Mutating a helical minibinder against an actinomycete carrier domain

The starting design is a 75-residue minibinder that rests its first and third helices against a carrier domain-containing protein from Actinomycetes. All structures and binding outcomes here are computed predictions, and none comes from an experiment.

Target sequence, possibly one domain of the protein: MTTMDLTDETAARVVDILSGVLGTTPAALAEEPLLGTYKWDSLSTLEALVALEGEFGIEIDLRALHSQRTAVDLVELVRAAHDGR

Starting binder sequence: MSSREILREYREKFLEIARNFKKEVEKIPEDDLELIREARRELLEEMLDIVDEVENPSIAESLVDFAIEIYEALQ

The predicted pose of the binder on its target:
Amino acid sequence: MTTMDLTDETAARVVDILSGVLGTTPAALAEEPLLGTYKWDSLSTLEALVALEGEFGIEIDLRALHSQRTAVDLVELVRAAHDGR
Amino acid sequence: MSSREILREYREKFLEIARNFKKEVEKIPEDDLELIREARRELLEEMLDIVDEVENPSIAESLVDFAIEIYEALQ
């Protein structure tokens, strides 16, 4: 649970976006995916929302996005929204 | 340019305005509540002035909703 597998294309794309929003690197975020380690506040959530919706062509519920605890959870949220298309 | 791309560009512009607002508010003493409240009002007015430039009603409505989300995120 302490690391993410970035060979998954969706995970890699989400981690690239999140690391930029959180002011860290993809490698660091993959090693420590707990969002509470970073500045995951209301504005960061809106930044992530716009970027993820644009990257994947999906609609994400803001409250669902904000309530997630880890980058792994965010990947699964994106995956579920993308599959429902 | 598609409607989705237009909306994204405007939302990115609003996020930039919000980042600048945060920098400005950091200069205001935490106990100067009236000046902070005035700054928040100016933030919302700036975003809504931009919405007035948008002719597509669906995009304008989405931008108003987003402006309110930013306003509430920065309270």

Target residues are always labelled as such, and all others belong to the binder. L15 on helix 1 and F66 on helix 3 meet over target L46 and V50. Beside them, R11 forms a salt bridge with target E53, R19 forms another with target E47, and K22 lies against target L43. On helix 3, E69 touches target L46 and L62, and A73 touches target S42. Each variant is made from, and compared with, the best design so far, called the template.

Introducing R8P, R19K and F66A greatly lowers predicted affinity. The variant has no reliable placement on the target, so only the old contacts can guide an explanation. Alanine removes the ring that covered target L46 and V50, proline may distort helix 1, and lysine alters the partner of target E47. Any of these could contribute.

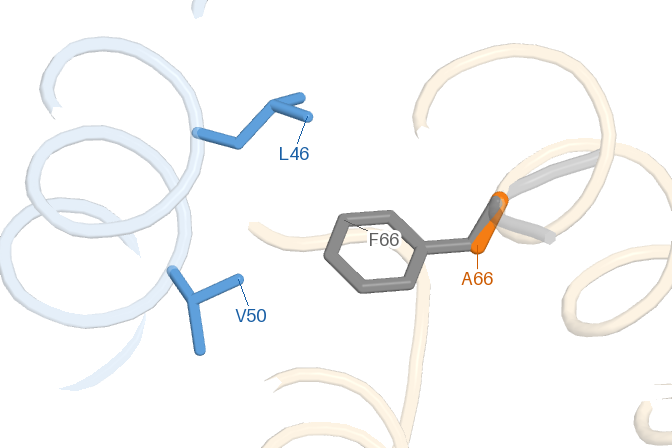
F66A beside target L46 and V50, with the old side chain gray, the new one orange and target residues blue. The close-ups each come from a single predicted structure, whose polar contacts are dashed; the text counts only contacts that most of the models share.

With R8F, R11D and E12R, predicted binding goes down. The binder sits differently, and none of the new side chains keeps a steady hold on the target. R11D is a plausible cause, since it replaces the positive partner of target E53 with a negative charge.

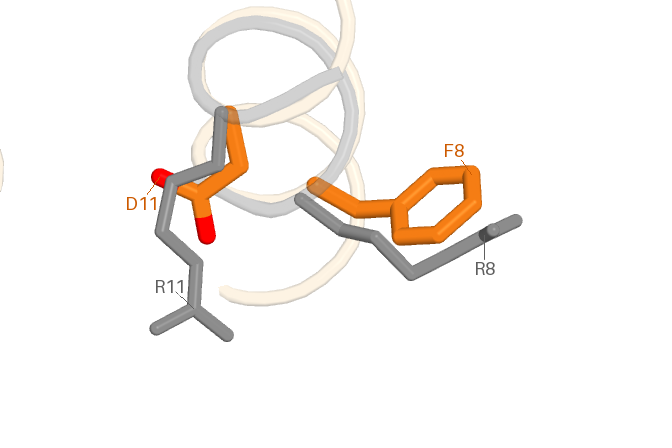
R11D and R8F, with the old binder laid onto the new pose.

When R4Q, L15I and A73S enter the template, predicted binding declines. L15 lay against target L46, E47 and V50, and A73 against target S42, but the variant cannot be placed with confidence. Isoleucine branches closer to the backbone than leucine and may fit this helical site less well.

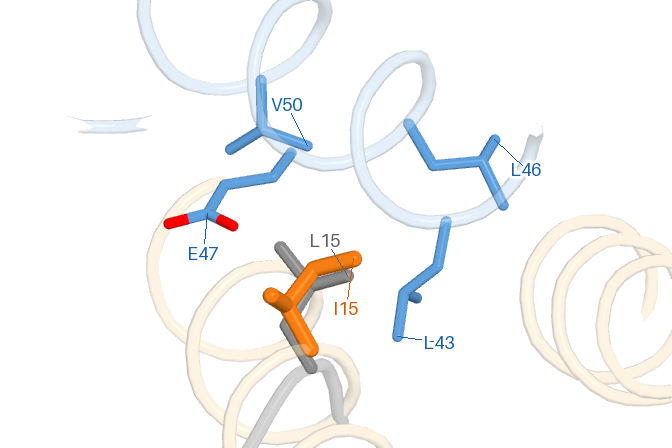
L15I among target L43, L46, E47 and V50.

The variant with L15I and L74M, modelled with the target, appears to be a weaker binder. Its placement is again uncertain. L74 only grazed target L43, so suspicion falls on the recurring L15I, although the two mutations cannot be separated here.

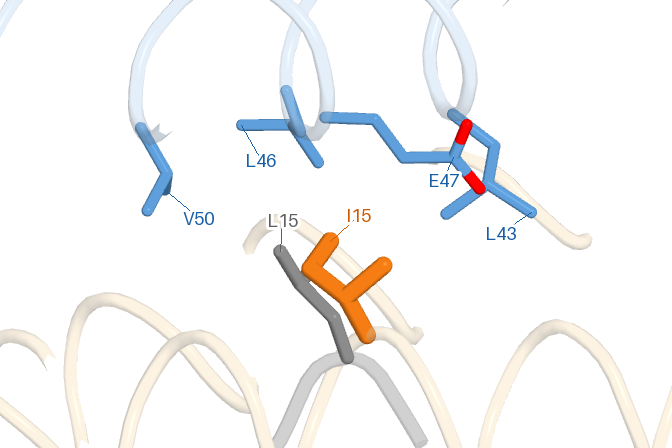
L15I facing target L43, L46, E47 and V50.

Combining E12D, L15I and K22R brings a large loss in predicted affinity. No dependable complex emerges. Beyond the change at 15, aspartate is a poorer helix former than glutamate, and arginine would keep a positive charge near target K39 while adding bulk beside target L43. Either might deepen the loss.

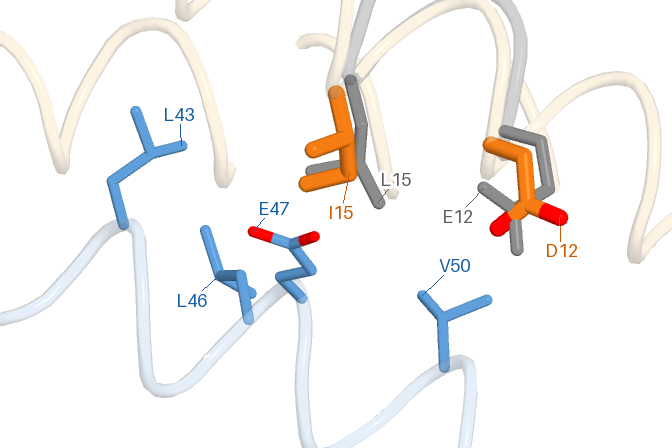
L15I and E12D near target L43, L46, E47 and V50.

Introducing R4Q, R11A and E12Q sharply lowers predicted affinity. R4 and E12 only brushed the target, whereas R11 rested on target V50 and paired with target E53. Alanine has neither the reach nor the charge for that role, which may explain why the variant finds no clear position.

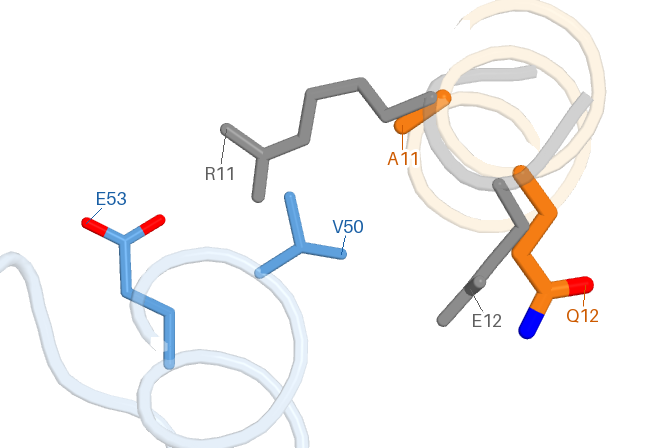
R11A and E12Q beside target V50 and E53.

With R8E, E12D and F66A, predicted binding falls far below the template's. The bound arrangement is unresolved. F66A again accompanies a large loss, consistent with a need for a large nonpolar side chain over target L46, though other mutations are present each time.

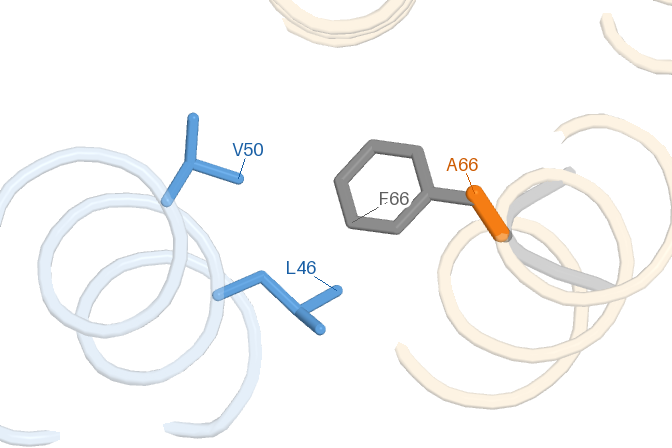
F66A in the template's pose, with target L46 and V50.

When L33E is introduced, predicted binding holds about steady. Position 33 lies on helix 2, where neither leucine nor glutamate makes lasting contact with the target. The starting design remains the template.

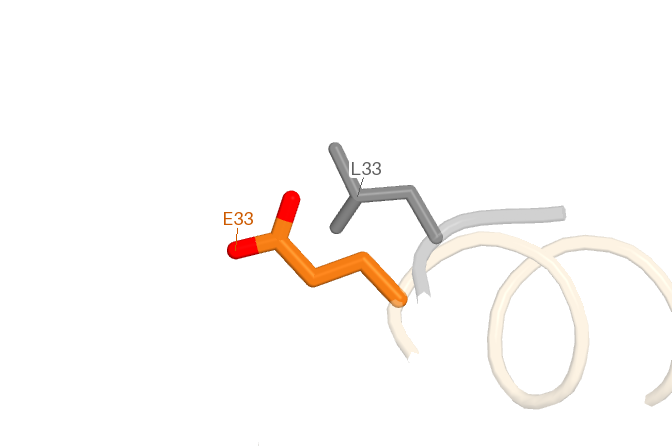
The L33E mutation on the binder.

The L7K variant is modelled as a stronger binder and becomes the template. Neither side chain at this helix 1 position touches the target consistently, so the contacts do not explain the gain.

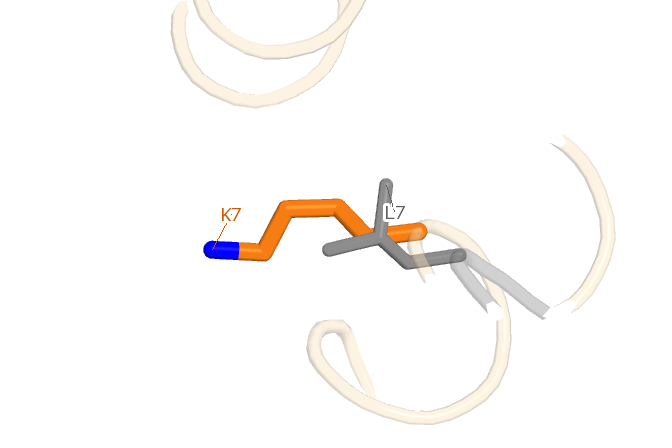
The L7K mutation on the binder.

L15R brings a large loss in predicted affinity. Leucine lay across target L46, E47 and V50, and with arginine in its place the binder has no settled position. Because this mutation is made alone, the loss can be assigned to position 15. Although target E47 offers an opposite charge nearby, the likely cost of burying a long, charged side chain against target L46 and V50 seems to outweigh it.

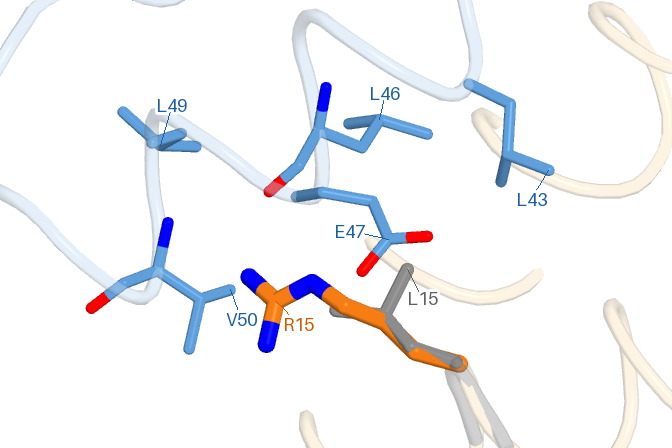
L15R in the template's pose, among target L43, L46, E47, L49 and V50.

Introducing E69A and A73L greatly raises predicted affinity, and both are carried forward. The binder shifts on the target. A69 touches target R63, in place of the glutamate's contacts with target L46 and L62. L73 reaches target L62, R63 and H66, while its backbone hydrogen-bonds to target S42. The larger leucine plausibly covers surface that alanine could not reach.

The shift also affects residues that were not mutated. K7 now forms a salt bridge with target E59, R11 hydrogen-bonds to the backbone of target I60, and F66 meets target L49. R11 and F66 leave target V50, and K22 no longer sits near the like charge of target K39. The gain may reflect this whole rearrangement.

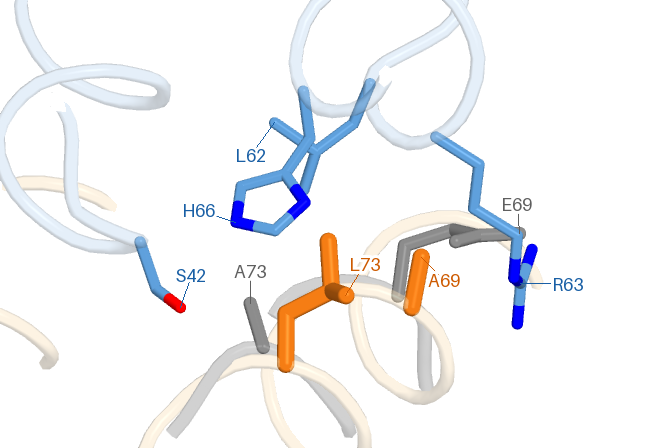
A73L and E69A beside target S42, L62, R63 and H66, with the old binder laid onto the new pose.

With I70P, predicted binding drops steeply. I70 sits in helix 3 and rests on target L46, whereas the proline variant cannot be placed reliably. Proline lacks the backbone amide hydrogen that a helix uses for hydrogen bonding. The mutation may therefore both remove a nonpolar contact and bend the segment that presents F66 and L73.

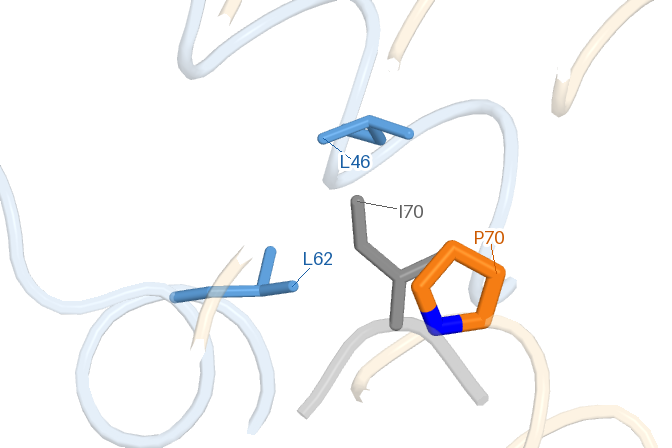
I70P in the template's pose, near target L46 and L62.

When L74S enters the template, predicted binding declines sharply. L74 lies in the loop just past helix 3 and, in this template, leans on target S42. The serine variant yields no trustworthy complex. A small polar side chain covers much less surface than leucine, which suggests that nonpolar bulk matters even this close to the end of the chain.

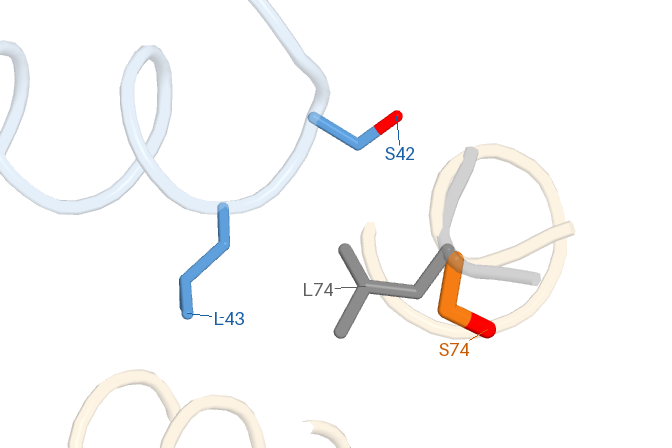
L74S in the template's pose, beside target S42 and L43.

The variant with K22F and A69Q is modelled as a weaker binder. F22 touches target L43, as the lysine did. Q69 keeps the contact with target R63 and adds target L62, and L73 now lies against target S42 as well. These contacts do not account for the decline, and they show that touching more of the target need not improve a design.

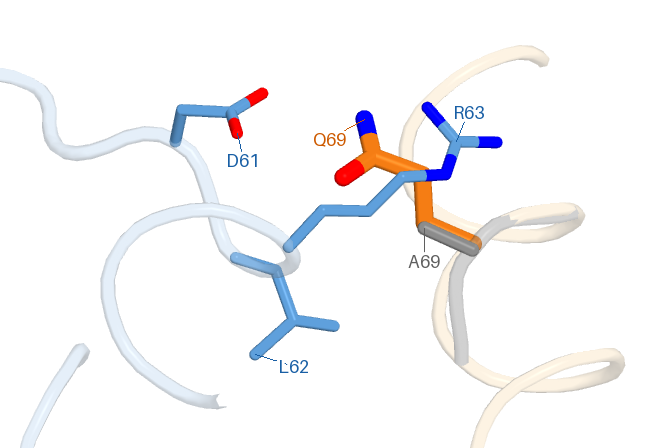
A69Q beside target D61, L62 and R63.

Combining L15Q and I70E causes a large loss in predicted affinity. Both original side chains lay on target L46, with L15 also reaching target E47 and V50, and the variant has no well-defined bound position. An amide and a carboxylate would have to give up water to sit on this largely nonpolar patch. That penalty is a likely cause, though the share of each mutation is unknown.

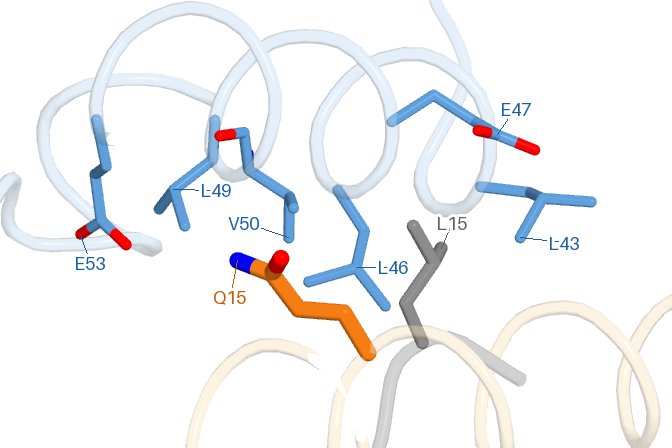
L15Q in the template's pose, with target L43, L46, E47, L49, V50 and E53.

Introducing R8Q, E30P and L74F raises predicted affinity, and all three join the template. R8 only skimmed the target, but Q8 hydrogen-bonds to the backbone of target V50 and rests against target E53. F74 keeps the leucine's contact with target S42 and extends over target L43 and L46. Position 30 is in a loop and makes no lasting contact before or after.

Elsewhere, R4 settles against target G57, and the backbone of L73 loses its hydrogen bond to target S42. The new hydrogen bond at 8 and the wider nonpolar cover at 74 are both reasonable sources of the gain, and proline might stiffen its loop. None can be credited alone.

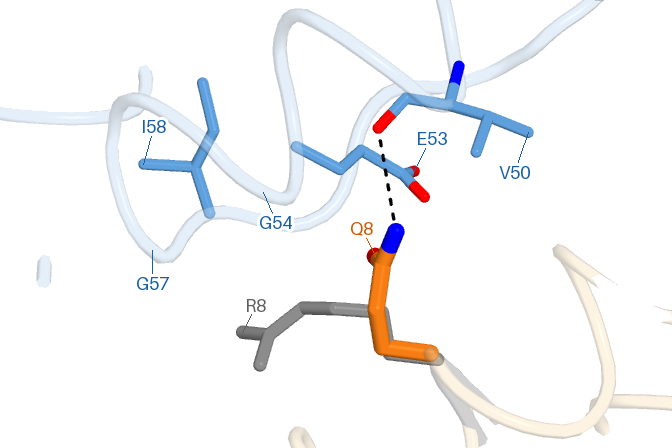
R8Q among target V50, E53, G54, G57 and I58.

With A18L, K22Q and L73S, predicted binding falls a long way. On helix 1, L18 reaches target L43 and L46, where alanine hardly made contact, and Q22 stays on target L43. S73 hydrogen-bonds to target S42 through both backbone and side chain, but gives up the leucine's contacts with target L62 and H66. In addition, Q8 leaves target E53, R11 loses its hydrogen bond to target I60, and F74 leaves target L43. One plausible reading is that new hydrogen bonds cannot repay the loss of nonpolar contact at 73, although the added bulk at 18 could also unsettle the interface.

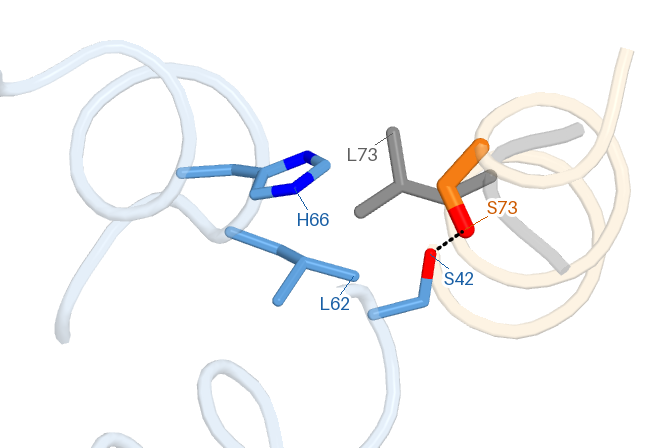
L73S beside target S42, L62 and H66.

When A18Q and F74Y are introduced, predicted binding declines greatly. A18 only grazed target L46, while F74 covered target S42, L43 and L46, and the variant's own position is uncertain. Each mutation would bring a polar group toward the target's leucines, an amide at 18 and a hydroxyl at 74. Either could be crowded there or left without a hydrogen-bonding partner.

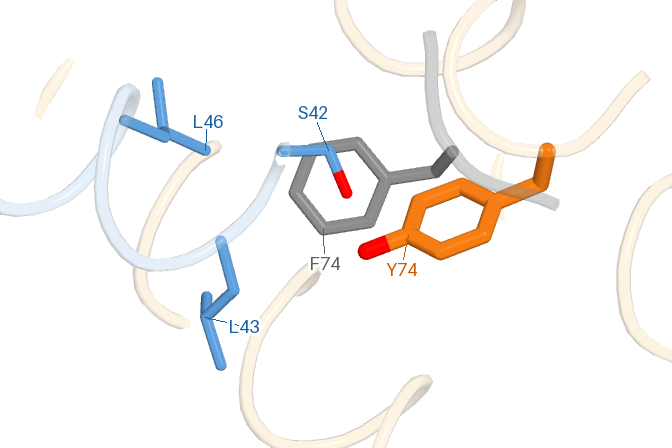
F74Y in the template's pose, beside target S42, L43 and L46.

The A69E variant, modelled with the target, seems to bind about as well as the template, and the mutation is not kept. Alanine and glutamate both make only glancing contact with target L62 and R63. R4 loses its hydrogen bond to the backbone of target G57 and its contact with target I58, at little apparent cost. Since this mutation restores the starting residue, it suggests that A73L supplied most of the earlier gain shared with E69A, though the template has changed in between.

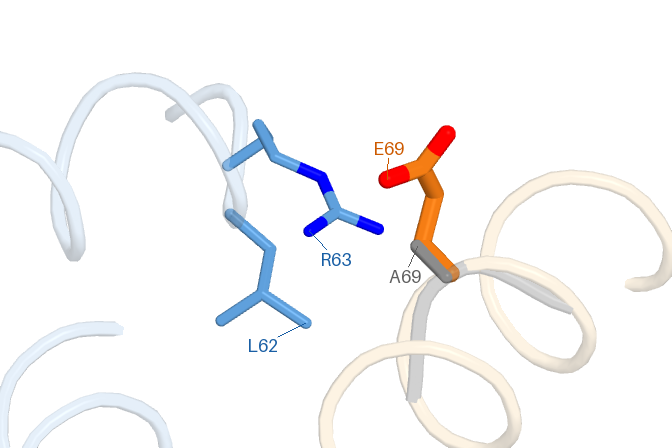
A69E near target L62 and R63.

The best design overall carries L7K, R8Q, E30P, E69A, A73L and L74F. It is predicted to bind far better than the starting design, and its interface is modelled with confidence.

Final binder sequence: MSSREIKQEYREKFLEIARNFKKEVEKIPPDDLELIREARRELLEEMLDIVDEVENPSIAESLVDFAIAIYELFQ

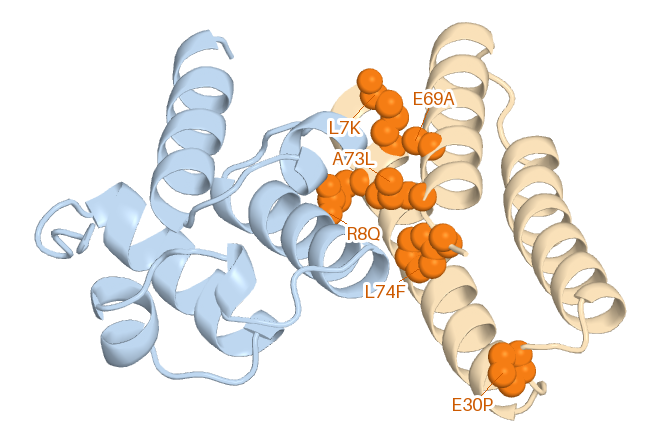
The whole final complex, with the target pale blue, the binder pale orange and the side chains that differ from the start as orange spheres.

The predictions favor a binder that covers target L46 and its neighbors with nonpolar side chains: leucine at 15, phenylalanine at 66, isoleucine at 70 and a large nonpolar residue at 74, where phenylalanine also reaches target L43. Leucine at 73 extends this cover to target L62 and H66.

Around that center, the favored design matches the target's charges. K7 pairs with target E59, R11 with target E53 and E59, R19 with target E47, and E72 with target R63. R4, Q8 and R11 add hydrogen bonds to the target's backbone. Positions 33 and 69 are more forgiving, and each accepts glutamate with little predicted change.

The predictions argue most directly against arginine at 15, proline at 70 and serine at 74. Variants with several mutations add more tentative warnings against isoleucine or glutamine at 15, removing the positive charge at 11, shrinking 66 or 73, enlarging 18, and bringing polar groups onto the patch around target L46.